The site on this target, a Glyoxalase/Bleomycin resistance-like N-terminal domain-containing protein from Coniochaeta, poses a mixed chemical problem. Phenylalanines, methionines and an isoleucine form an oily patch, while the surrounding loops present charges, amides and backbone groups. A binder has to cover the first without stranding the second away from water.

The target sequence is: MASSPASTPSQQVHATPQTAQYHHPPTNSPAFMRISVRDLDRSQAFYSAVFGWRFMQPQPNFPRIFFTGGEVMGGLHLHNHAGIDTDSGDGAEDGTSRQRQTVVNFVLVDDVEETLEKARQNGGRVLVEKFTEGDHTELAEFEFEGVVMGVLRWLKS

The starting design, a 90-residue minibinder, is: MITPKELWKKLLGTDIDEEISEEELERRKRFLQYFFPPEVVDALFKIYDIKDAEDAEEKAEKLLEKIKKIVSSPKYKGGNRSFLLSILSQ

Here is the predicted structure of the unmutated complex.
């Protein structure tokens, strides 16, 4: 029973209960981003400053949950804190057995250069300077304390 | 003693006065339901829904008390009860 034709201008927020449903990402699409970090507080400060992500109250033994404003939620957790080991053969290059990241998430931003500068100012290191791919995207990459992130801006309006 | 606005900020990471689009509210509601029982999440988001109502403060306090009762109940079914108790005991 749609009670629908809500005819008043700002009424959309009031119509949600009847047909409201939690929109789930499509099956087989990414739903949650877990970022393995060296320090929860420094990483939260970094991603808050660079991407504006908003975080739940920190709590012991609970993921450091954040909201991006998009379809994918996320959480920080300490590298190796959960007792899940990476292969012992990964990354013995400089005498450490640190896990190497094999997936890079690209975050949509309004301005690639501005984001890179925020990253630098907050202790990040630019790995790939801004470049254009085809005629549709600007891309770059940076890292913060071992975590690589990409940034992406659409060129098409 | 925690207030309804403080509870909102601790769980959503934003001040309750920050406007959030309908679409984003639905996403945040879905995300919180991964961690907390629907009855708790529903009451929490009603605090946001009524924030501009004539008697918003009184209604929000009743919703907070409802959340406290749910979380404190021996019938609580859901994860992360300790997390909620810690925040609510403020």
């Amino acid at each position: 029973m749609a009670s629908s034709p809500a005819s008043t201008p700002s009424q959309q927020v009031h119509a949600t209960p009847q047909t409201a449903q939690y929109h789930h990402p499509p099956t087989n699409s990414p739903a949650f981003m877990r970022i393995s970090v060296r320090d929860l507080d420094r990483s939260q400060a970094f991603y808050s400053a660079v991407f504006g992500w908003r975080f739940m109250q920190p709590q012991p033994n609970f993921p450091r949950i954040f909201f991006t404003g998009g379809e994918v939620m996320g959480g920080l957790h300490l590298h190796n804190h959960a007792g899940i080991d990476t292969d012992s053969g990964d990354g013995a290059e400089d005498g450490t057995s640190r896990q190497r990241q094999t997936v890079v998430n690209f975050v949509l931003v309004d301005d690639v250069e501005e984001t890179l500068e925020k990253a630098r100012q907050n202790g990040g290191r630019v790995l790939v300077e801004k470049f254009t791919e085809g005629d549709h995207t600007e891309l770059a990459e940076f890292e913060f304390e071992g975590v690589v992130m990409g940034v992406l801006r659409w060129l098409k309006s | 003693m925690i207030t309804p606005k403080e509870l909102w900020k601790k769980l959503l990471g934003t001040d309750i006065d920050e406007e959030i689009s309908e679409e984003e509210l639905e996403r945040r509601k879905r995300f919180l339901q991964y961690f907390f029982p629907p009855e708790v999440v529903d009451a929490l988001f009603k605090i946001y829904d009524i924030k501009d109502a004539e008697d918003a403060e009184e209604k929000a306090e009743k919703l907070l008390e409802k959340i406290k009762k749910i979380v404190s109940s021996p019938k609580y079914k859901g994860g992360n009860r300790s997390f909620l108790l810690s925040i609510l005991s403020q």

All structures and binding effects here are computed predictions, and none has been measured. Each step mutates the reference, meaning the best design so far.

## Step 1: Positions 31 and 83

What happens when the binder's phenylalanine 31 goes to glutamate and phenylalanine 83 to methionine? Computed binding goes down, and the starting design remains the reference. Phe31, in helix 2, rests against the target's Phe67, Val72 and Met73, while Phe83, in helix 5, meets its Gln59 and Phe62. The variant has no reliable placement. Burying a charge among oily groups is a likely cost, though the methionine may contribute.

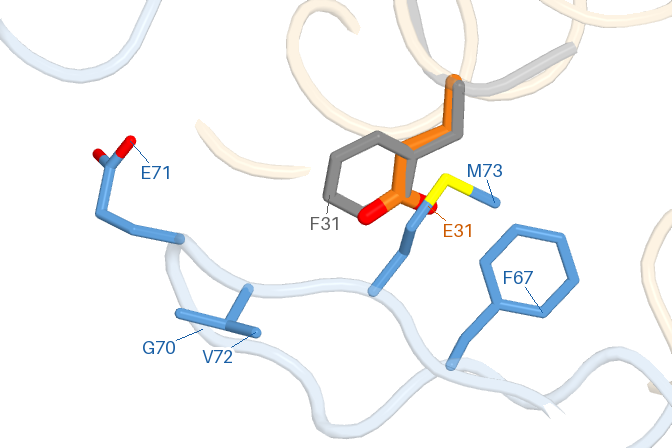
Phenylalanine 31 to glutamate, overlaid on the earlier pose near Phe67, Val72 and Met73, with the old side chain gray, the new one orange and target residues blue. Throughout, dashed lines are the polar contacts of just the one model drawn; the text goes by what most predictions agree on, which may be fewer bonds.

## Step 2: Positions 30 and 32

How do arginine 30 to tyrosine and leucine 32 to valine fare? Predicted affinity holds about level, so the reference stays. Tyr30 touches the target's His24 but lacks the arginine's salt bridge to Glu71 and hydrogen bond to the His23 backbone. The shorter Val32 keeps the target's Phe67 and loses Met56. New contacts may compensate, including one from the binder's Phe35 to that methionine.

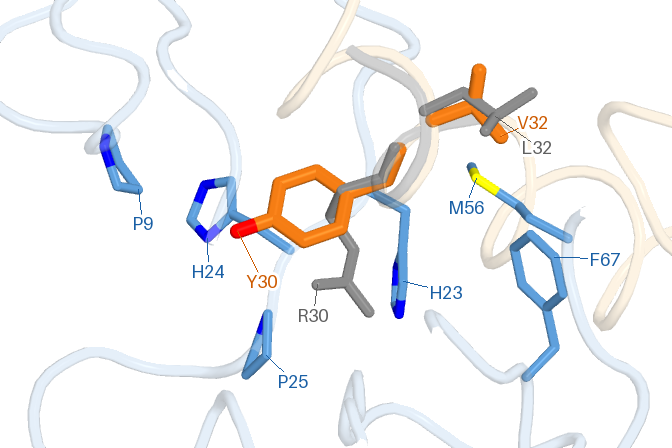
Arginine 30 to tyrosine and leucine 32 to valine near the target's His24, Met56 and Phe67, with the old binder overlaid on the new pose.

## Step 3: Positions 31 and 87

What about phenylalanine 31 to isoleucine with isoleucine 87 to glutamate? The pair ranks far worse and is discarded. No dependable pose emerges. Isoleucine is hydrophobic but may not cover the target's Phe67 and Met73 as a flat ring does. Glutamate also puts a charge where the binder's Ile87 lay against the target's Gln57, so either mutation could be responsible.

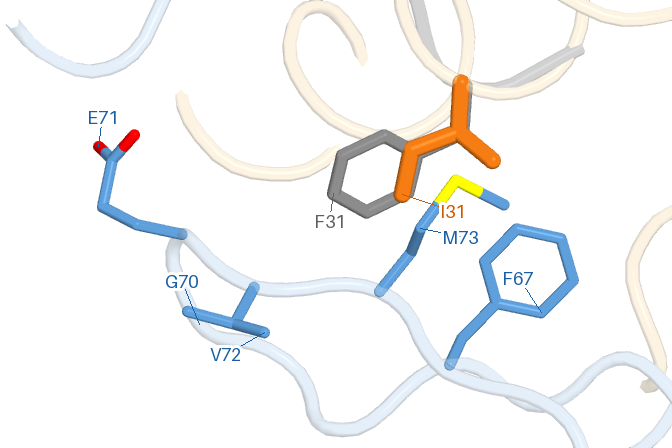
Phenylalanine 31 to isoleucine, overlaid on the earlier pose beside the target's Phe67, Val72 and Met73.

## Step 4: Positions 24 and 34

What follows from glutamate 24 to aspartate and tyrosine 34 to lysine? Computed binding drops sharply, leaving the reference unchanged. In helix 2, Glu24 reaches the target's Gly69 and Tyr34 covers its Met73. The variant's position is uncertain, but aspartate is shorter and less suited to helices, and lysine trades an aromatic face for a charge.

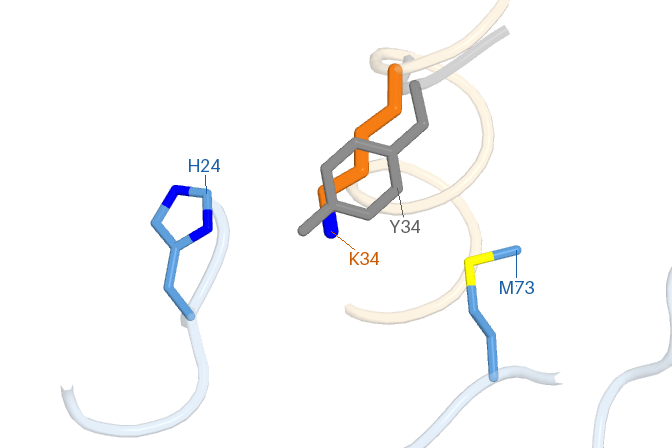
Tyrosine 34 to lysine, overlaid on the earlier pose near the target's His24 and Met73.

## Step 5: Positions 12 and 32

How does the binder respond to leucine 12 to glutamine and leucine 32 to glutamine? It scores below the reference, and neither mutation is kept. Leu12, in helix 1, only grazes the target's Arg54 and Phe67, whereas Leu32 sits against Met56 and Phe67. No clear pose is found. An amide may be a poor partner for those nonpolar side chains.

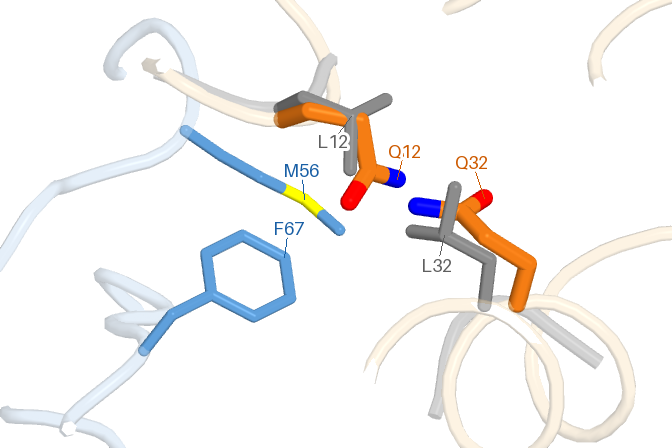
Leucines 12 and 32 to glutamine, overlaid on the earlier pose near the target's Met56 and Phe67.

## Step 6: Positions 11 and 26

What comes of leucine 11 to valine and glutamate 26 to arginine? Predicted affinity increases, and this design becomes the reference. Val11, like the leucine, only brushes the target's Met56 and Phe67. Position 26 reverses its charge and exchanges a faint contact with the target's Tyr22 for faint ones with Gln21 and His23. These contacts do not explain the gain.

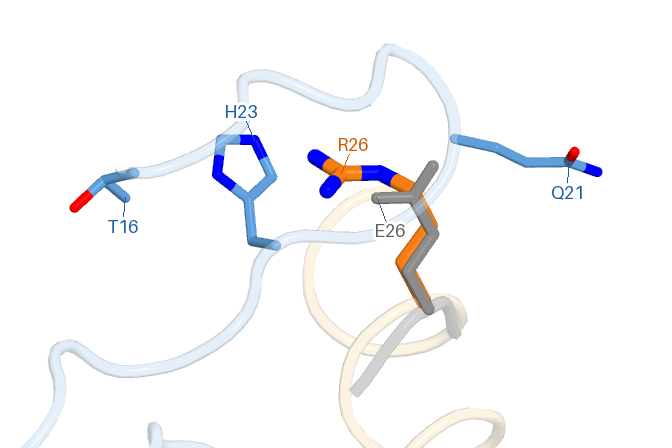
Glutamate 26 to arginine near the target's Gln21 and His23.

## Step 7: Positions 11 and 83

What do valine 11 to phenylalanine and phenylalanine 83 to threonine do? Together they are predicted to stabilize the complex, and both carry forward. Phe11 makes real contact with the target's Met56, which the smaller Thr83 gives up while keeping Gln59 and Phe62.

The pose also shifts. The binder's Phe31 leaves the target's Glu71 and Val72 for Phe32 and Ile65. Its Phe36 gains the target's Phe62, while its Phe35 loses Met73. Moving bulk from helix 5 to helix 1 may let these rings settle better into the patch.

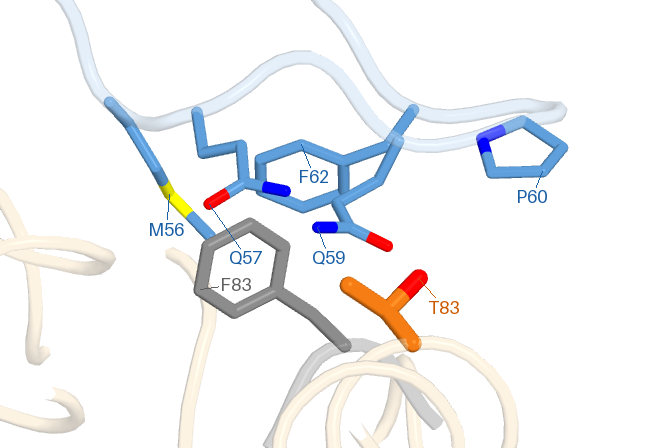
Phenylalanine 83 to threonine near the target's Met56, Gln59 and Phe62.

## Step 8: Positions 26 and 36

Where do arginine 26 to glutamine and phenylalanine 36 to methionine lead? The design scores far below the reference and is dropped. Arg26 only skims the target's Tyr22, but Phe36, in the loop after helix 2, lies against its Met56 and Phe62. A flexible methionine may fill that space poorly, though without a trustworthy pose the lost charge remains a suspect too.

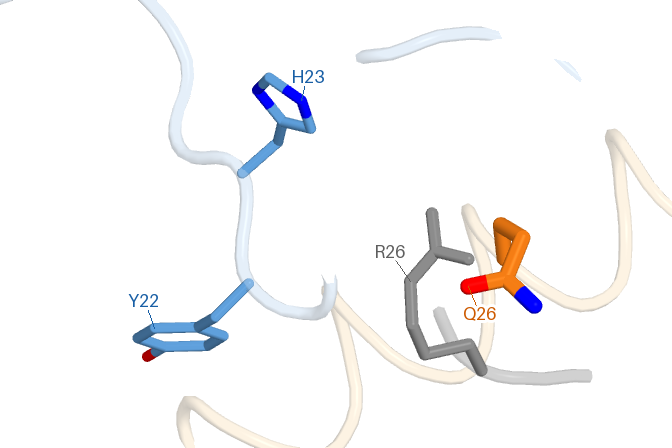
Arginine 26 to glutamine beside the target's Tyr22 and His23.

## Step 9: Positions 18 and 26

And glutamate 18 to aspartate with arginine 26 to leucine? Predicted affinity decreases, so the reference stands. The binder's loop residue Glu18 forms a salt bridge with the target's Arg54, while neither replacement holds a lasting target contact. Aspartate keeps the charge but seems too short to deliver it. Losing Arg26 may add to the cost.

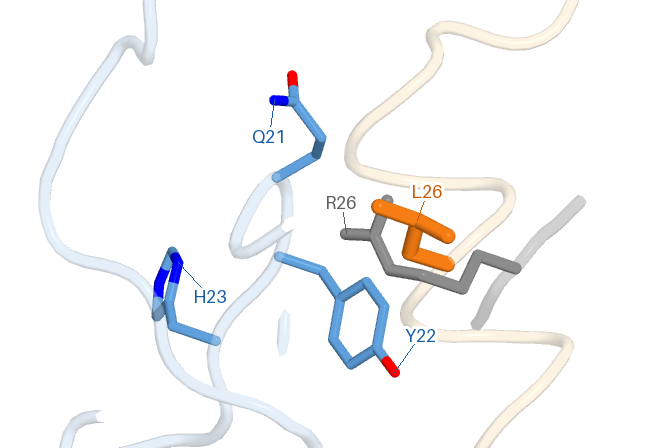
Arginine 26 to leucine near the target's Gln21, Tyr22 and His23.

## Step 10: Positions 12 and 87

What is the effect of leucine 12 to serine and isoleucine 87 to leucine? Computed binding goes up substantially, giving a new reference. Ser12 retains only glancing contact with the target's Phe67, and Leu87 meets its Gln59 as isoleucine did.

Elsewhere, the binder's Arg28, Arg30 and Phe31 gain the target's Met73, His24 and Gly74, respectively. Hydrogen bonds go missing from binder Lys10 to target Gln57 (their backbone bond survives) and from binder Arg27 to target Gly70. A smaller residue 12 may let helix 2 seat more closely, but the mutations cannot be credited separately.

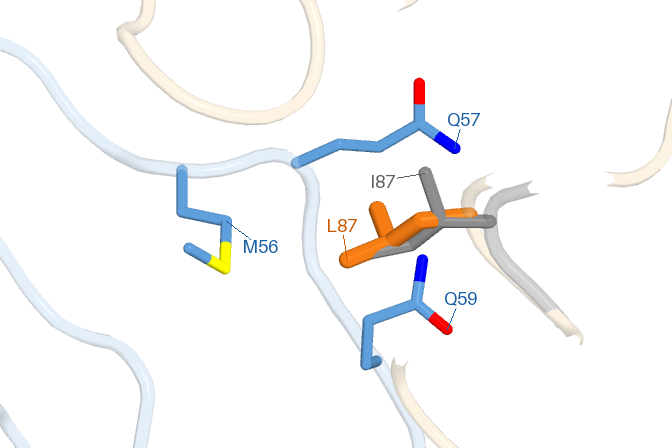
Isoleucine 87 to leucine near the target's Met56, Gln57 and Gln59, with the old binder overlaid on the new pose.

## Step 11: Positions 18 and 24

What if glutamate 18 and glutamate 24 both go to aspartate? This is predicted to destabilize the complex severely and is not kept. The pose is unresolved, but shortening could pull residue 18 from the target's Arg54 and residue 24 from its Gly69. Each mutation appeared in an earlier losing pair, suggesting that reach matters even when charge is preserved.

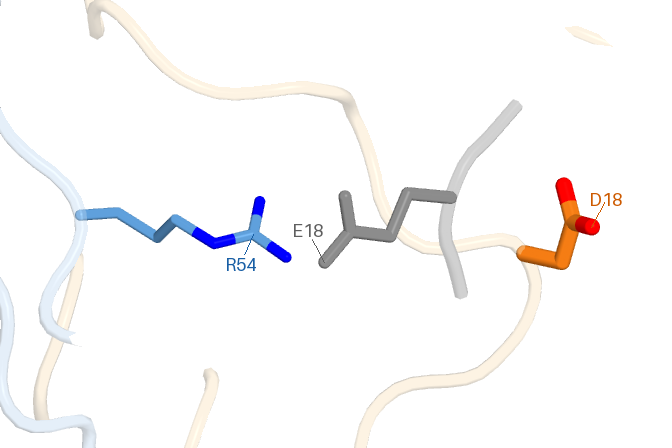
Glutamate 18 to aspartate, overlaid on the earlier pose beside the target's Arg54.

## Step 12: Positions 32 and 46

How do leucine 32 to lysine and lysine 46 to arginine compare with the reference? They rank much worse and are set aside. Lys46, in helix 3, has no regular target contact, and its replacement is conservative. Although the variant cannot be placed reliably, the likelier problem is a charge where Leu32 met the target's Phe67.

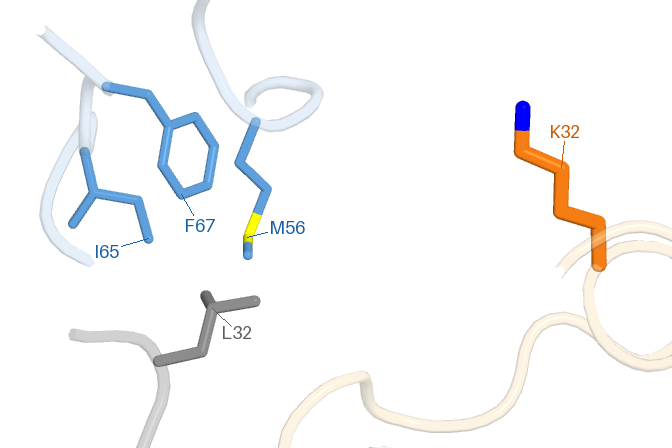
Leucine 32 to lysine, overlaid on the earlier pose near the target's Met56, Ile65 and Phe67.

## Step 13: Positions 27 and 29

What results from arginine 27 to lysine and lysine 29 to tryptophan? Predicted affinity falls steeply, and the reference holds. Arg27 hydrogen-bonds to the target's Gly69 backbone, lies along Gly70 and pairs with Glu71. Lysine may not reproduce the arrangement made by arginine's broad, flat tip. With no settled pose, the bulky tryptophan could also be at fault, although Lys29 had no consistent target contact.

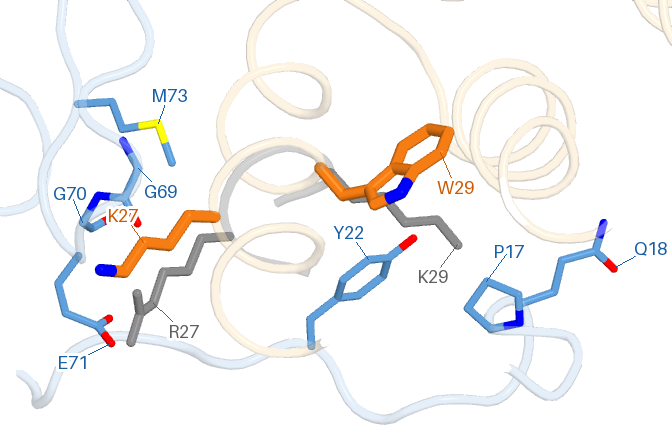
Arginine 27 to lysine and lysine 29 to tryptophan, overlaid on the earlier pose near the target's Gly69, Gly70 and Glu71.

## Step 14: Positions 14 and 31

What changes with threonine 14 to leucine and phenylalanine 31 to valine? Computed binding goes down a long way, and both are rejected. Leu14 preserves the loop's contact with the target's Arg54. Val31 keeps the target's Phe67 and Met73 but no longer reaches Phe32, Ile65 or Gly74, and the binder's Arg28 loses Met73. The missing ring is the most plausible cause.

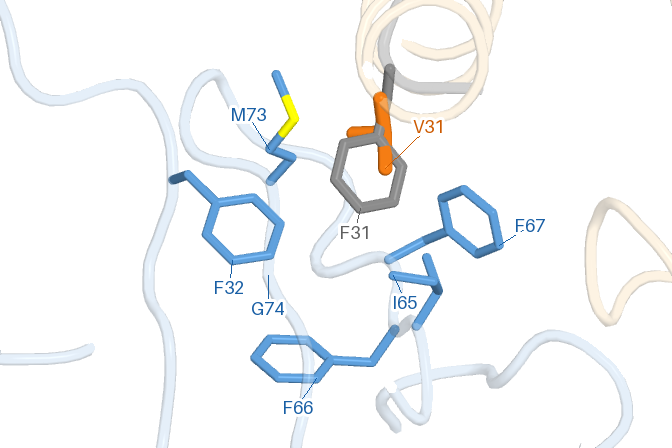
Phenylalanine 31 to valine among the target's Phe32, Ile65, Phe67, Met73 and Gly74.

## Step 15: Positions 10 and 32

How does lysine 10 to arginine do alongside leucine 32 to glutamine? The variant scores well below the reference and goes no further. It has no convincing pose. Lys10, in helix 1, bonds to the target's Gln57 through its backbone, which arginine could also do. Suspicion falls more on another polar substitute facing the target's Phe67.

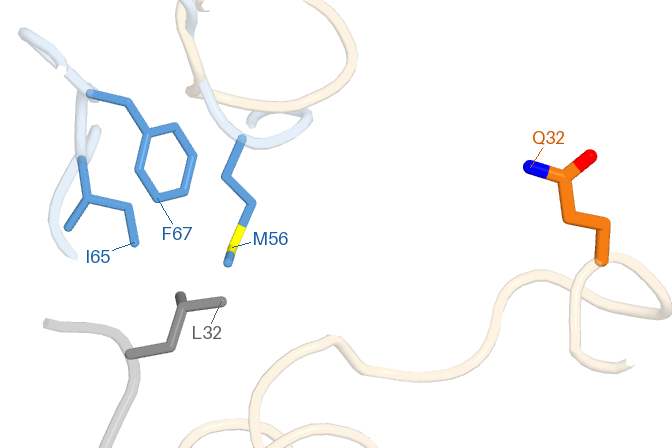
Leucine 32 to glutamine, overlaid on the earlier pose near the target's Met56, Ile65 and Phe67.

## Step 16: Positions 23 and 28

What do glutamate 23 to isoleucine and arginine 28 to asparagine bring? Computed binding is essentially unchanged, and the reference is retained. Ile23 removes a negative charge close to the target's Glu71 without making a lasting contact. Asn28 keeps the target's Phe67 but loses Met73, and the binder's Phe11 and Phe35 lose the target's Met56 and Phe32, respectively. Reduced repulsion may offset the thinner packing.

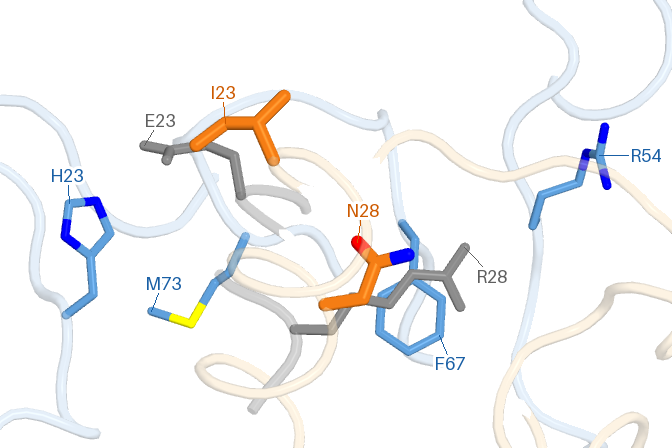
Arginine 28 to asparagine and glutamate 23 to isoleucine near the target's His23, Phe67 and Met73.

## Step 17: Positions 10 and 33

What about lysine 10 to arginine with glutamine 33 to arginine? The design ranks about the same and does not replace the reference. Arg10 keeps both the backbone bond and the packing with the target's Gln57, while residue 33 has no persistent target contact either way. Since arginine is tolerated here, Gln32 looks the likelier cause of the loss in step 15.

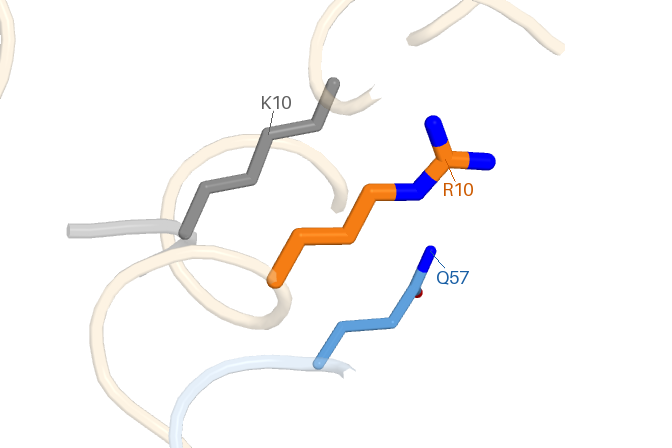
Lysine 10 to arginine beside the target's Gln57.

## Step 18: Positions 10 and 36

What happens with lysine 10 to phenylalanine and phenylalanine 36 to valine? Predicted affinity decreases greatly, so neither is adopted. The binder's placement becomes uncertain. A ring may fit badly beside the target's Gln57, and valine is probably too small to span its Met56 and Phe62.

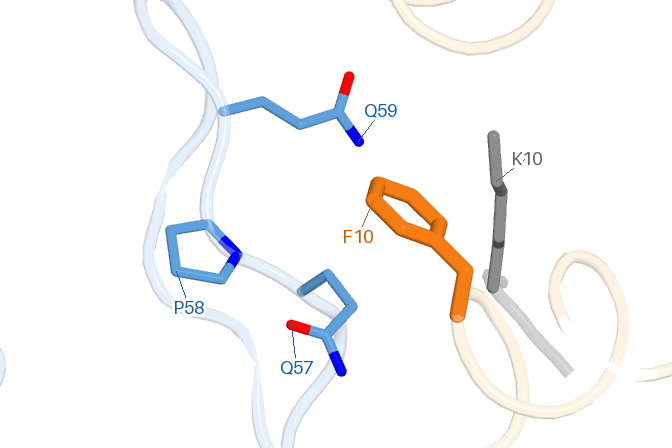
Lysine 10 to phenylalanine, overlaid on the earlier pose near the target's Gln57, Pro58 and Gln59.

## What this target wants

The best design is the one from step 10, which ranks far better than the start and has a confidently predicted interface. It carries leucine 11 to phenylalanine, leucine 12 to serine, glutamate 26 to arginine, phenylalanine 83 to threonine and isoleucine 87 to leucine.

Its sequence is: MITPKELWKKFSGTDIDEEISEEELRRRKRFLQYFFPPEVVDALFKIYDIKDAEDAEEKAEKLLEKIKKIVSSPKYKGGNRSTLLSLLSQ

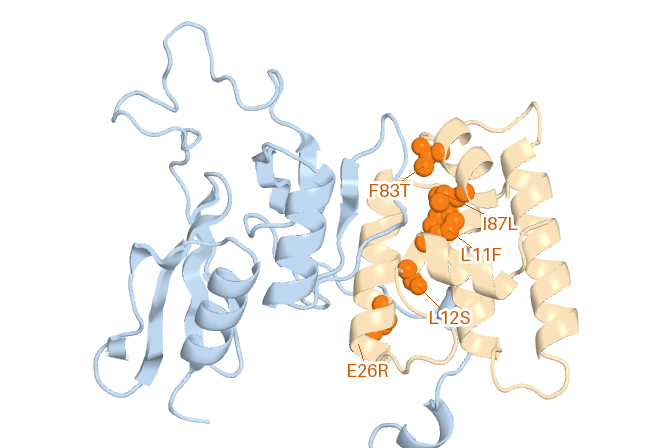
The final complex, with the target pale blue, the binder pale orange and side chains that differ from the start as orange spheres.

The predictions favor an aromatic center. The binder's Phe31 spans the target's Phe32, Ile65, Phe67, Met73 and Gly74, while binder Phe11, Phe35 and Phe36 extend the cover to Met56 and Phe62. Binder position 32 suits a nonpolar side chain, leucine or valine, against Phe67.

Around that center, they favor long charged side chains: binder Glu18 for target Arg54, binder Glu24 and Arg27 for the target's Gly69 to Glu71 loop, and binder lysine or arginine at 10 beside target Gln57. Small Ser12 and Thr83, along with Leu87 and Arg26, arrived in favorable pairs, though their individual contributions are unresolved.

Because mutations came in pairs, the cautions are inferences too. The predictions argue against replacing the binder's rings at 31, 34 and 36, putting a polar or charged group at 32, and shortening the glutamates at 18 and 24.